# Nanobody mutations against a clostridial ribonuclease P protein

The target was the ribonuclease P protein component from Clostridia.

Target sequence: MKINVKKYRIRKNTEFRTVYRRGKSFSNLLLVLYIYKNGKELNRCGISVSKKVGNSVIRGRVKRLISESYRLNNEILKTGYDLVFIARNPSNSKNYKEIESALTKLLKKAGLINNEKNTYTGYKML

Starting nanobody, numbered sequentially along the chain: QVQLVESGGGLVQAGGSLRLSCAASGRTYDLLEMGWFRQAQGKEREFVATILPLIGFTYYTNSVKGRFTISRDDATNTVYLQMNSLKPEDTAIYYCAAAGSDLGVLLYDPSYYNYWGQGTQVTVSS

Modelled complex:
Amino acid sequence: MKINVKKYRIRKNTEFRTVYRRGKSFSNLLLVLYIYKNGKELNRCGISVSKKVGNSVIRGRVKRLISESYRLNNEILKTGYDLVFIARNPSNSKNYKEIESALTKLLKKAGLINNEKNTYTGYKML
Amino acid sequence: QVQLVESGGGLVQAGGSLRLSCAASGRTYDLLEMGWFRQAQGKEREFVATILPLIGFTYYTNSVKGRFTISRDDATNTVYLQMNSLKPEDTAIYYCAAAGSDLGVLLYDPSYYNYWGQGTQVTVSS
């Protein structure tokens, strides 16, 4: 279990800028995902919710939904990436399941799902 | 299916200013990057500035930092390039460019932009 959450977060402006400048982008109607291969043995996650998405309460809710969705799904991901999720305006009215679906579809589209971790349990018990 | 139209070019004395505009129309929701390139006579097209509209991130080539400012008006889907302290070396055709998702993010590489305008001439007299 990783206790130091700071090492799994992108917090500095320069770290976000590197991902934006040199990474790859993937999008759907709700989210944009930038990824950058970071050369480390871990993933780091950043979240950006612009003022256009809503007021501070709405932005805080959207950020929490994205953060929780990432936290619950990060164990099946390939490692070595900095990931930045950006909320698009329609996210302001979506529930957790809608955000999680959009987020996991982007992770799959980006090729970040670790099939070996996903397949060791066989069918996802679903 | 995006069209880009530049305007605002012209003849100006060294030290002067111009403001270029790029109006985007069509399926602009999918655009993740918008920017400016320029091509002087006899030279290759070179990067000038870019903006990531969803987050407001801006990036400039070194020779224009501090003199040029890129910005966007979301209401009109228009990107601007404010060019101050113009030099004869800034003389070129200026092209607006844009890109959607699923491309690499090398903001200074024209091959990573899939929509282009027709260009607007900027001439700076000494």
């Amino acid at each position: 279990m990783k206790i130091n959450v700071k090492k799994y977060r992108i917090r500095k402006n320069t770290e976000f800028r590197t991902v934006y400048r040199r990474g790859k982008s993937f999008s759907n109607l709700l989210l944009v995902l930038y990824i950058y291969k970071n050369g480390k043995e871990l993933n780091r996650c950043g979240i950006s919710v612009s003022k256009k998405v809503g007021n501070s309460v709405i932005r805080g809710r959207v950020k929490r939904l994205i953060s929780e969705s990432y936290r619950l799904n990060n164990e099946i991901l390939k490692t070595g990436y900095d990931l930045v999720f950006i909320a698009r305006n329609p996210s302001n009215s979506k529930n957790y399941k809608e955000i999680e679906s959009a987020l996991t579809k982007l992770l799959k589209k980006a090729g970040l799902i670790n099939n070996e971790k996903n397949t060791y349990t066989g069918y996802k018990m679903l | 299916q995006v069209q880009l139209v530049e305007s605002g070019g012209g003849l100006v004395q060294a030290g002067g200013s111009l403001r270029l505009s790029c109006a985007a129309s069509g399926r602009t929701y999918d655009l993740l990057e918008m920017g400016w390139f320029r091509q002087a006579q006899g030279k290759e097209r070179e990067f000038v500035a870019t903006i990531l509209p969803l987050i407001g991130f801006t990036y400039y080539t070194n020779s224009v930092k501090g003199r040029f400012t890129i910005s966007r008006d979301d209401a009109t889907n228009t990107v601007y390039l404010q060019m101050n302290s113009l030099k004869p070396e800034d003389t070129a055709i200026y092209y607006c460019a844009a890109a959607g998702s699923d491309l690499g993010v090398l903001l200074y590489d024209p091959s990573y932009y899939n929509y282009w305008g027709q260009g607007t001439q900027v001439t700076v007299s000494s």

All structures and binding effects here were computed, and none was measured experimentally.

## Leu54→Thr, Asp102→His and Val105→Pro

Applied to the starting binder, which was the initial template, these mutations were predicted to be highly detrimental to binding. In the template, CDR2 Leu54 rested against target Val32. In CDR3, Asp102 and Val105 formed backbone hydrogen bonds with target Ser25 and Gly23, respectively, and Asp102 made a salt bridge with target Lys109. The mutant could not be placed reliably. Proline lacks a backbone NH and may have disrupted the pairing, but no mutation was isolated.

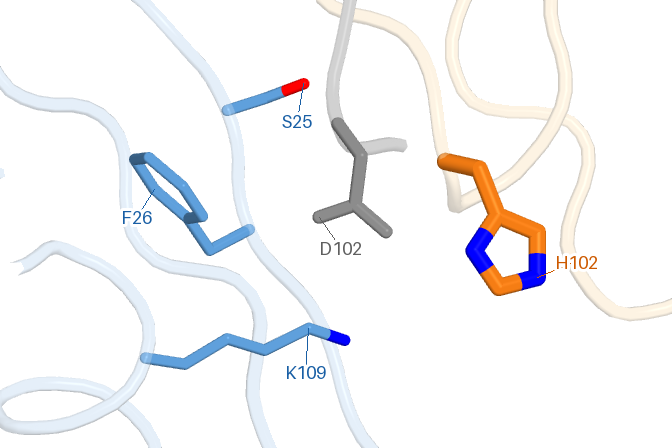
Asp102→His, laid onto the template's pose near target Ser25, Phe26 and Lys109, with the old side chain gray, the new one orange and target residues blue. Only one of the repeated predictions is pictured each time, with dashes for its possible hydrogen bonds; a bond that most other predictions lack is treated as absent in the text.

## Ile55→Leu

Compared with the template, Ile55→Leu produced equivalent predicted binding. Both isomers lay against target Tyr20 and Ile86, suggesting that this CDR2 site tolerated a change in branching. Elsewhere, binder Glu33 gained a hydrogen bond to target Tyr34, while binder Tyr29 lost hydrogen bonds to target Leu29 and Arg88. The template was kept.

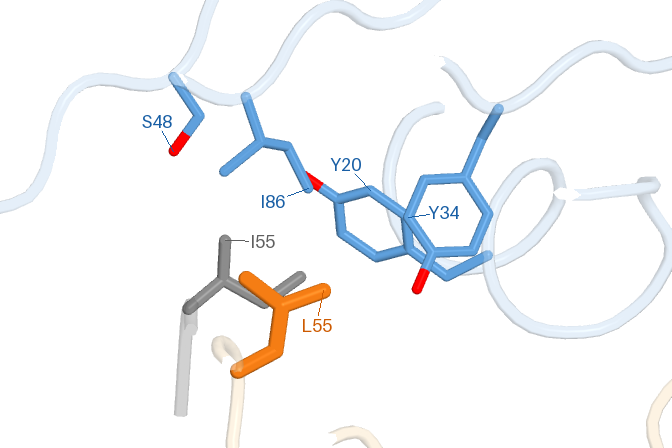
Ile55→Leu beside target Tyr20, Tyr34, Ser48 and Ile86.

## Tyr108→Pro

The Tyr108→Pro mutant looked like a step backward in the predictions. Tyr108, in CDR3, had no persistent contact with the target, yet the mutant had no dependable binding pose. Lost contacts could not explain this, though proline may have restricted the loop's shape. The mutation was dropped.

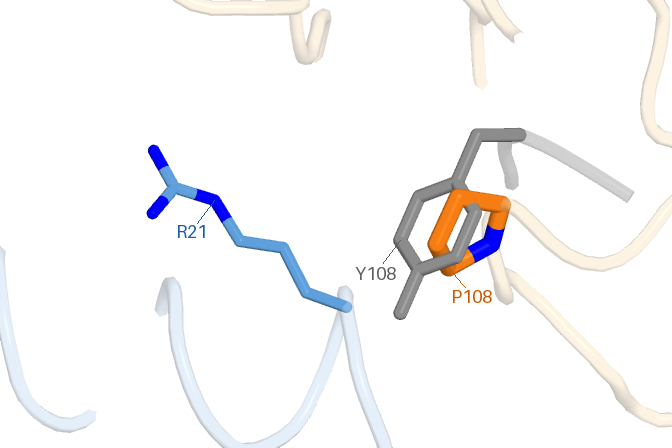
Tyr108→Pro near target Arg21.

## Ile55→Leu and Phe57→Glu

This pair was predicted to be severely detrimental to binding, and was discarded. CDR2 Phe57 had lain against Arg17 and Tyr20 on a target helix, and the mutant's position on the target was uncertain. Since Leu55 alone had been neutral, Glu57 was the likely cause. A negative charge near an arginine apparently could not replace the aromatic ring.

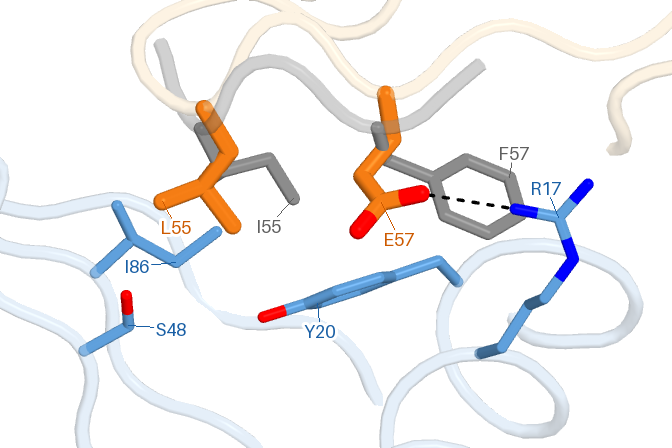
Ile55→Leu and Phe57→Glu with target Arg17, Tyr20, Ser48 and Ile86.

## Asp30→Ser, Leu54→Pro and Phe57→Tyr

Against the template, these mutations produced much looser predicted binding, and none was kept. CDR1 Asp30 had only grazed target Arg88, whereas Leu54 and Phe57 had covered target Val32 and the helix, respectively. No trustworthy complex emerged. Proline could have distorted CDR2, so the result did not establish whether tyrosine suited position 57.

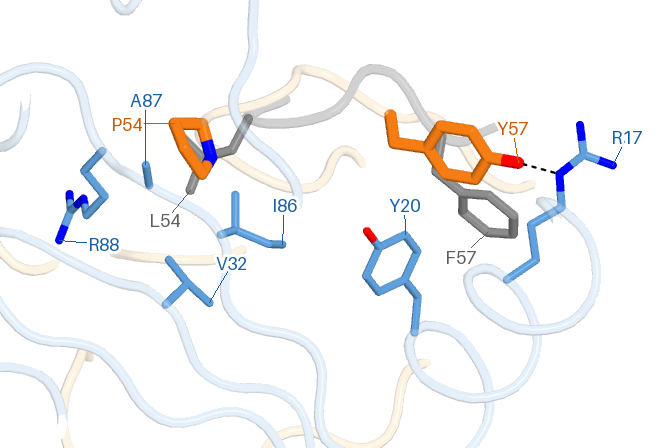
Leu54→Pro and Phe57→Tyr near target Arg17, Tyr20, Val32, Ile86 and Arg88.

## Ile55→Thr and Val105→Gly

This mutant looked like an improvement in predicted binding and became the template. The smaller Thr55 kept isoleucine's contacts with target Tyr20 and Ile86. Gly105 gave up valine's packing and backbone hydrogen bond with target Gly23, and only skimmed that region. Binder Leu54 now reached target Ile86, and binder Glu33 hydrogen-bonded to target Tyr34. Less bulk may have let the loops settle, but neither mutation could be credited alone.

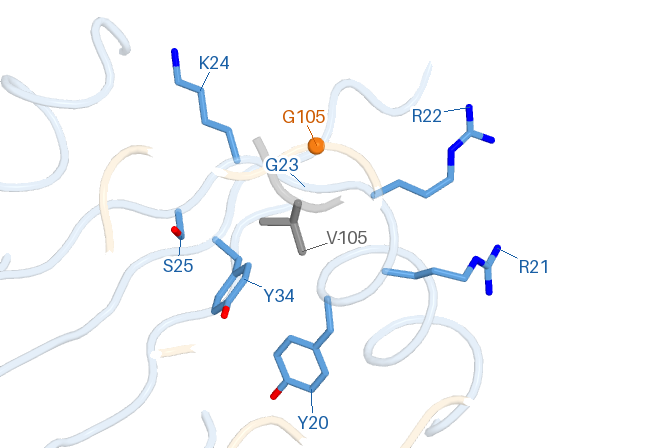
Val105→Gly beside target Arg21, Arg22, Gly23, Lys24 and Ser25.

## Phe57→Gln

Applied to the new template, Phe57→Gln was predicted to be strongly detrimental to binding and was rejected. The ring's contacts with target Arg17 and Tyr20 gave way to an unreliable pose. Glutamine is uncharged, which suggested that losing the broad, nonpolar ring was damaging in itself.

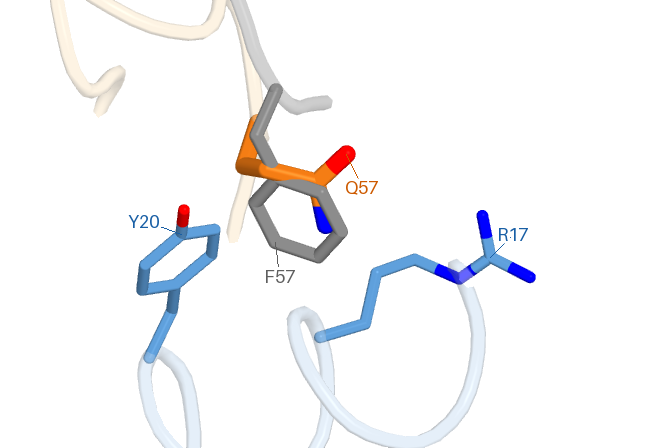
Phe57→Gln facing target Arg17 and Tyr20.

## Phe57→Asp

Relative to the template, Phe57→Asp produced far looser predicted binding. Aspartate could in principle pair with target Arg17, but it is too short and polar to cover target Tyr20 as the ring had. The mutant could not be docked with confidence, and Phe57 stayed.

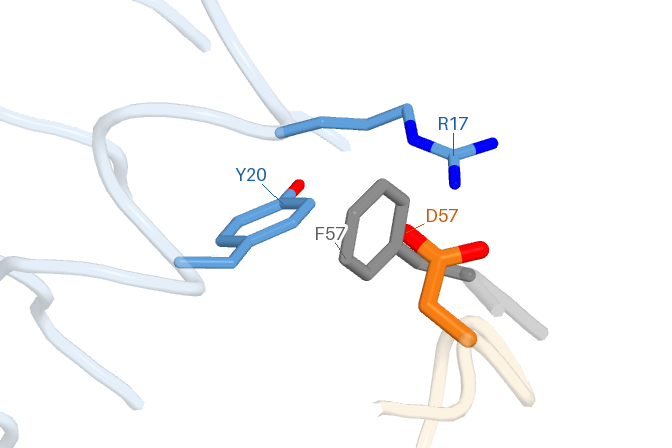
Phe57→Asp facing target Arg17 and Tyr20.

## Asp102→Ser

The Asp102→Ser mutant looked like a step forward in the predictions and became the template. It gave up the salt bridge to target Lys109 and the backbone hydrogen bond to target Ser25, leaving serine only brushing target Lys24 and Ser25. The gains appeared in CDR2, where Phe57 reached target Asn13 and Phe16, and Tyr59 hydrogen-bonded to the backbone of target Arg17. The local contacts did not explain the benefit, which may have come from better seating on the helix.

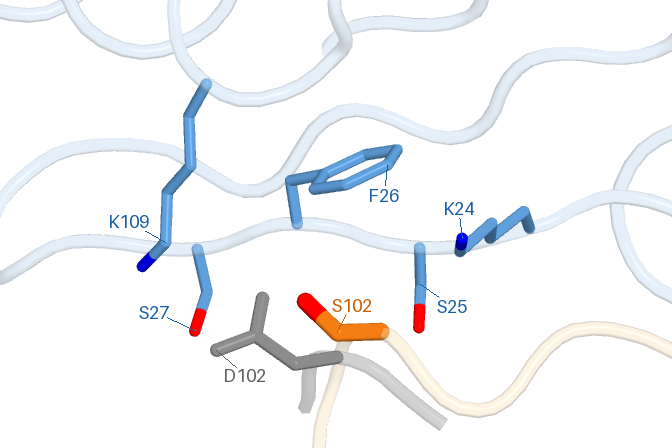
Asp102→Ser with target Lys24, Ser25, Phe26, Ser27 and Lys109.

## Tyr59→Gln

Tyr59→Gln was predicted to be very detrimental to binding, and was not retained. Tyrosine had spanned target Arg17 and Arg21 and hydrogen-bonded to the Arg17 backbone, whereas glutamine touched only Arg21. Binder Thr58 also lost its backbone hydrogen bond to Arg17, and binder Phe57 lost contact with target Asn13 and Phe16. The mutation seemed to loosen this whole stretch of CDR2.

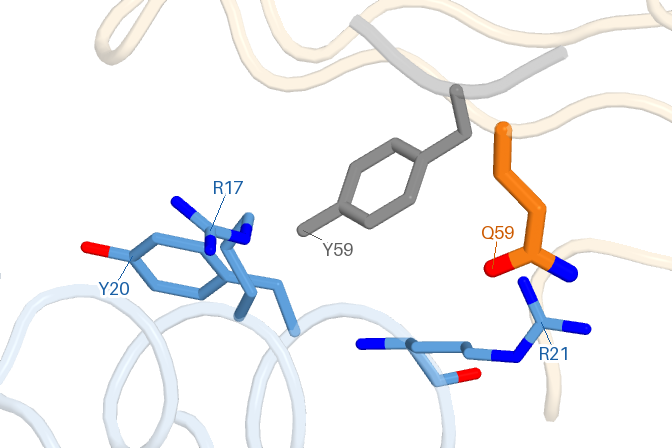
Tyr59→Gln beside target Arg17, Tyr20 and Arg21.

## Tyr29→Phe, Glu33→Asp and Leu54→Arg

Compared with the template, this combination produced much weaker predicted binding and no reliable pose. In CDR1, Tyr29 had contacted target Leu29 and Arg88, and Glu33 had hydrogen-bonded to target Tyr34. Phenylalanine removed a hydroxyl and aspartate shortened the reach, while Arg54 put a positive charge where leucine had met the nonpolar target Val32 and Ile86. That mismatch was a plausible but unisolated cause. The template stood.

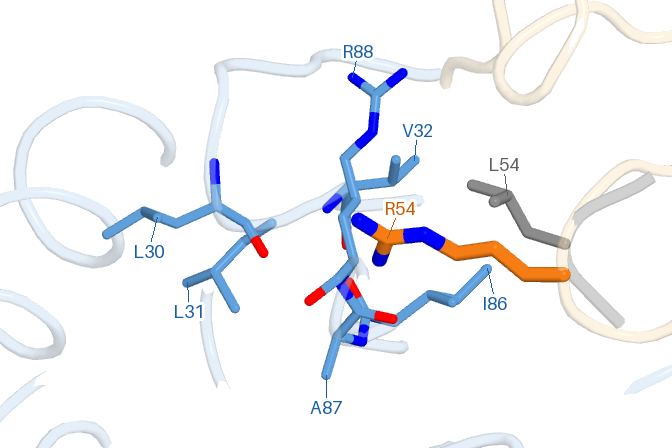
Leu54→Arg, laid onto the template's pose near target Val32, Ile86 and Arg88.

## Leu103→Asp

In the predictions, the Leu103→Asp mutant looked like an improvement, and it became the template. CDR3 Leu103 had scarcely met target Lys24, while aspartate lay against target Lys109. Complementary charge may have helped, although no salt bridge was seen. Binder Tyr59 gained contact with target Tyr20, binder Leu54 left target Val32, and binder Asp30 took over from Tyr29 in making a backbone hydrogen bond to target Arg88.

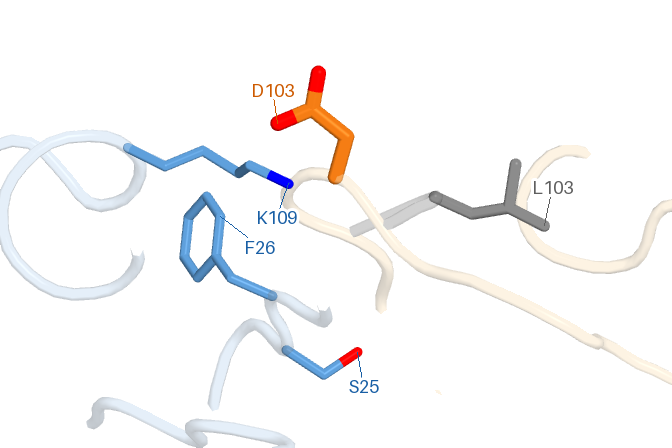
Leu103→Asp near target Ser25, Phe26 and Lys109, with the old binder laid onto the new pose.

## Tyr59→Leu

Applied to this template, Tyr59→Leu was predicted to be highly detrimental to binding, so tyrosine stayed. Leucine touched target Arg21 but lost tyrosine's contacts with target Arg17 and Tyr20. As with glutamine, the binder's Thr58 let go of Arg17 and its Phe57 left target Asn13. A new salt bridge from binder Asp103 to target Lys109 evidently did not compensate.

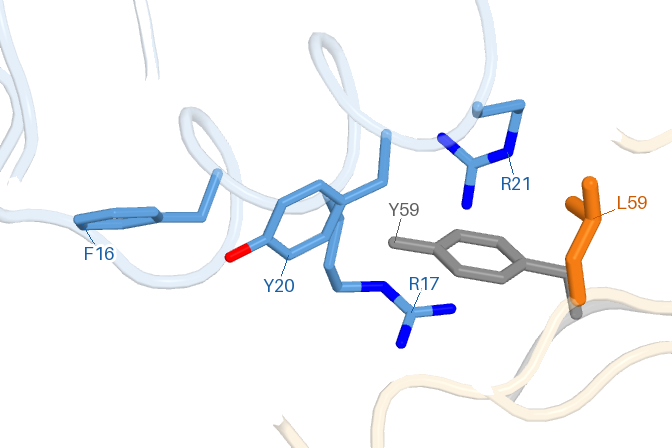
Tyr59→Leu beside target Phe16, Arg17, Tyr20 and Arg21.

## Gly100→Ala

Gly100→Ala produced predicted binding equivalent to the template's. This CDR3 position hydrogen-bonded to target Arg88 through its backbone both before and after. The added methyl group made no contact of its own, which probably explained the indifference. Glycine was kept.

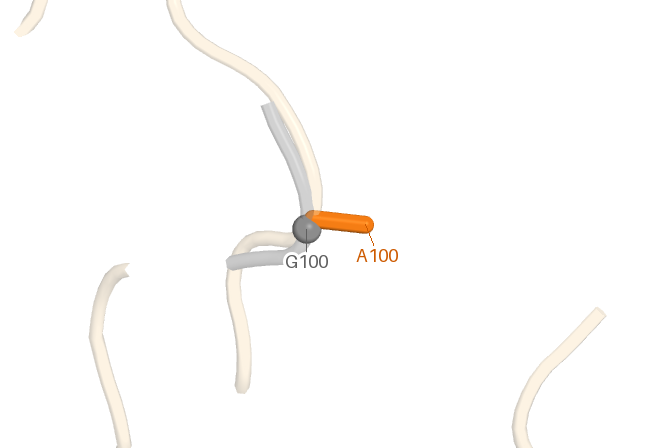
Gly100→Ala, with no target residue close enough to be drawn.

## Tyr59→Asn

The Tyr59→Asn mutant looked like a wash in the predictions, and the template was unchanged. Asparagine lost tyrosine's contacts with target Arg17 and Tyr20 but stayed against target Arg21 and hydrogen-bonded to it. Unlike glutamine and leucine, it preserved the hold of binder Thr58 and Phe57 on the helix. Position 59 therefore seemed not to need a ring, provided it had a polar anchor and its neighbors stayed in place.

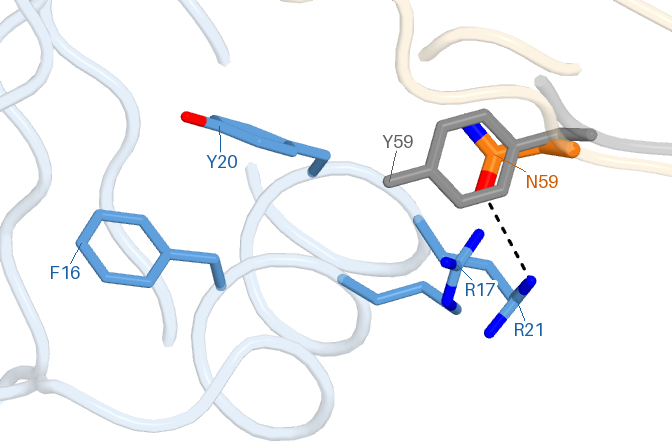
Tyr59→Asn beside target Phe16, Arg17, Tyr20 and Arg21.

## Tyr29→Ser, Ser102→Thr and Leu106→Tyr

Together, these mutations were predicted to be neutral for binding, and were not adopted. Tyr29 no longer had a lasting target contact, and serine made none. Ser102 had by now settled into hydrogen bonds with Ser25 and Ser27 on a target strand; threonine kept these and added one to the backbone of target Phe26. CDR3 Tyr106 extended leucine's contact with target Lys24 to Arg22 and Gly23. These gains may have been offset as binder Tyr59 lost target Arg17 and binder Phe57 lost target Asn13.

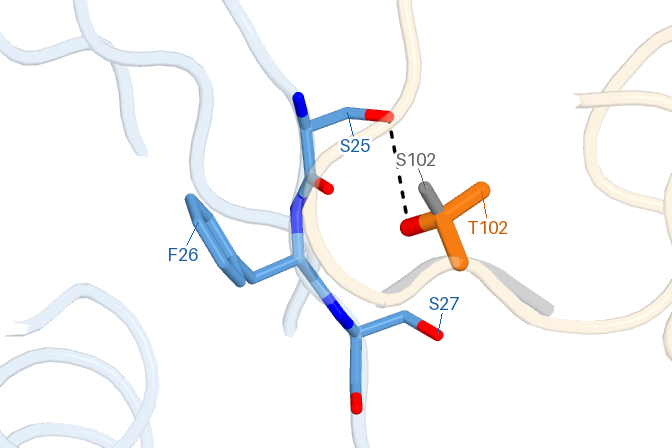
Ser102→Thr along target Ser25, Phe26 and Ser27.

## Glu33→Asp, Leu106→Tyr and Tyr112→Ala

Compared with the template, these mutations produced tighter predicted binding, and all were carried forward. Tyr106 again covered target Arg22, Gly23 and Lys24, where leucine had reached only Lys24. Position 33 was marginally in touch with target Tyr34 both before and after, and CDR3 Ala112 gave up a faint contact with target Ser25. An unfavorable approach of binder Lys65 to target Arg21 also disappeared. The broader ring at 106 was a plausible contributor, but it was never tested alone and had also appeared in a neutral mutant.

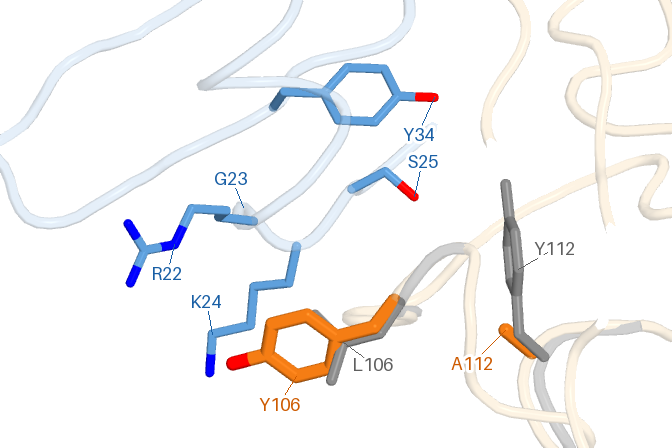
Leu106→Tyr and Tyr112→Ala with target Arg22, Gly23, Lys24, Ser25 and Tyr34.

## The resulting design

That mutant was the best overall, with a confidently modelled interface and far better predicted binding than the start. It carried Glu33→Asp, Ile55→Thr, Asp102→Ser, Leu103→Asp, Val105→Gly, Leu106→Tyr and Tyr112→Ala.

Final sequence: QVQLVESGGGLVQAGGSLRLSCAASGRTYDLLDMGWFRQAQGKEREFVATILPLTGFTYYTNSVKGRFTISRDDATNTVYLQMNSLKPEDTAIYYCAAAGSSDGGYLYDPSAYNYWGQGTQVTVSS

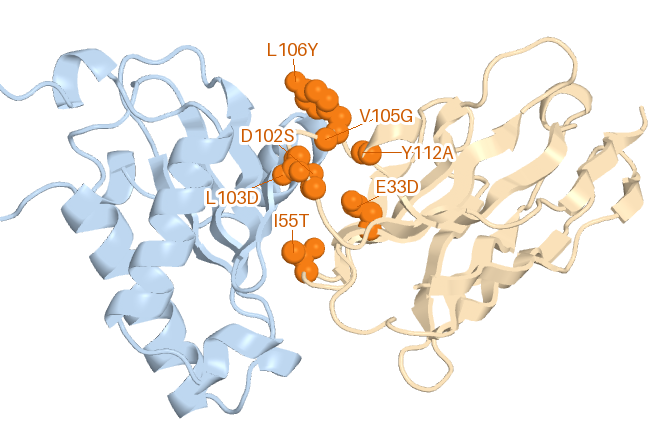
The final complex, with the target pale blue, the binder pale orange and side chains that differ from the start as orange spheres.

## What the predictions favored

On the target helix bearing Arg17, Tyr20 and Arg21, the predictions favored phenylalanine at binder position 57 and a hydrogen-bonding residue at 59, either tyrosine or asparagine. Beside these, position 55 accepted isoleucine, leucine or threonine against target Tyr20 and Ile86. Leucines at binder positions 32 and 54 covered target Val32 and Ile86, respectively.

Along the target strand at Ser25 to Ser27, the favored CDR3 had a small hydroxyl-bearing residue at 102 and backbone hydrogen bonds from Gly104 and Gly105, with Tyr106 lying across target Arg22 to Lys24. Aspartate was preferred to leucine at 103, although it had no steady contact in the final model. Binder Asp30 and Asp74 formed salt bridges with target Arg88 and Lys52, respectively.

The predictions argued against acidic residues or glutamine at binder position 57, glutamine or leucine at 59, and proline at 108. Replacing Leu54 or putting proline at 105 also fared badly, though only in combinations. Despite the target's many basic residues, a salt bridge was no guarantee of better predicted binding, and keeping CDR2 seated on the helix appeared to matter more.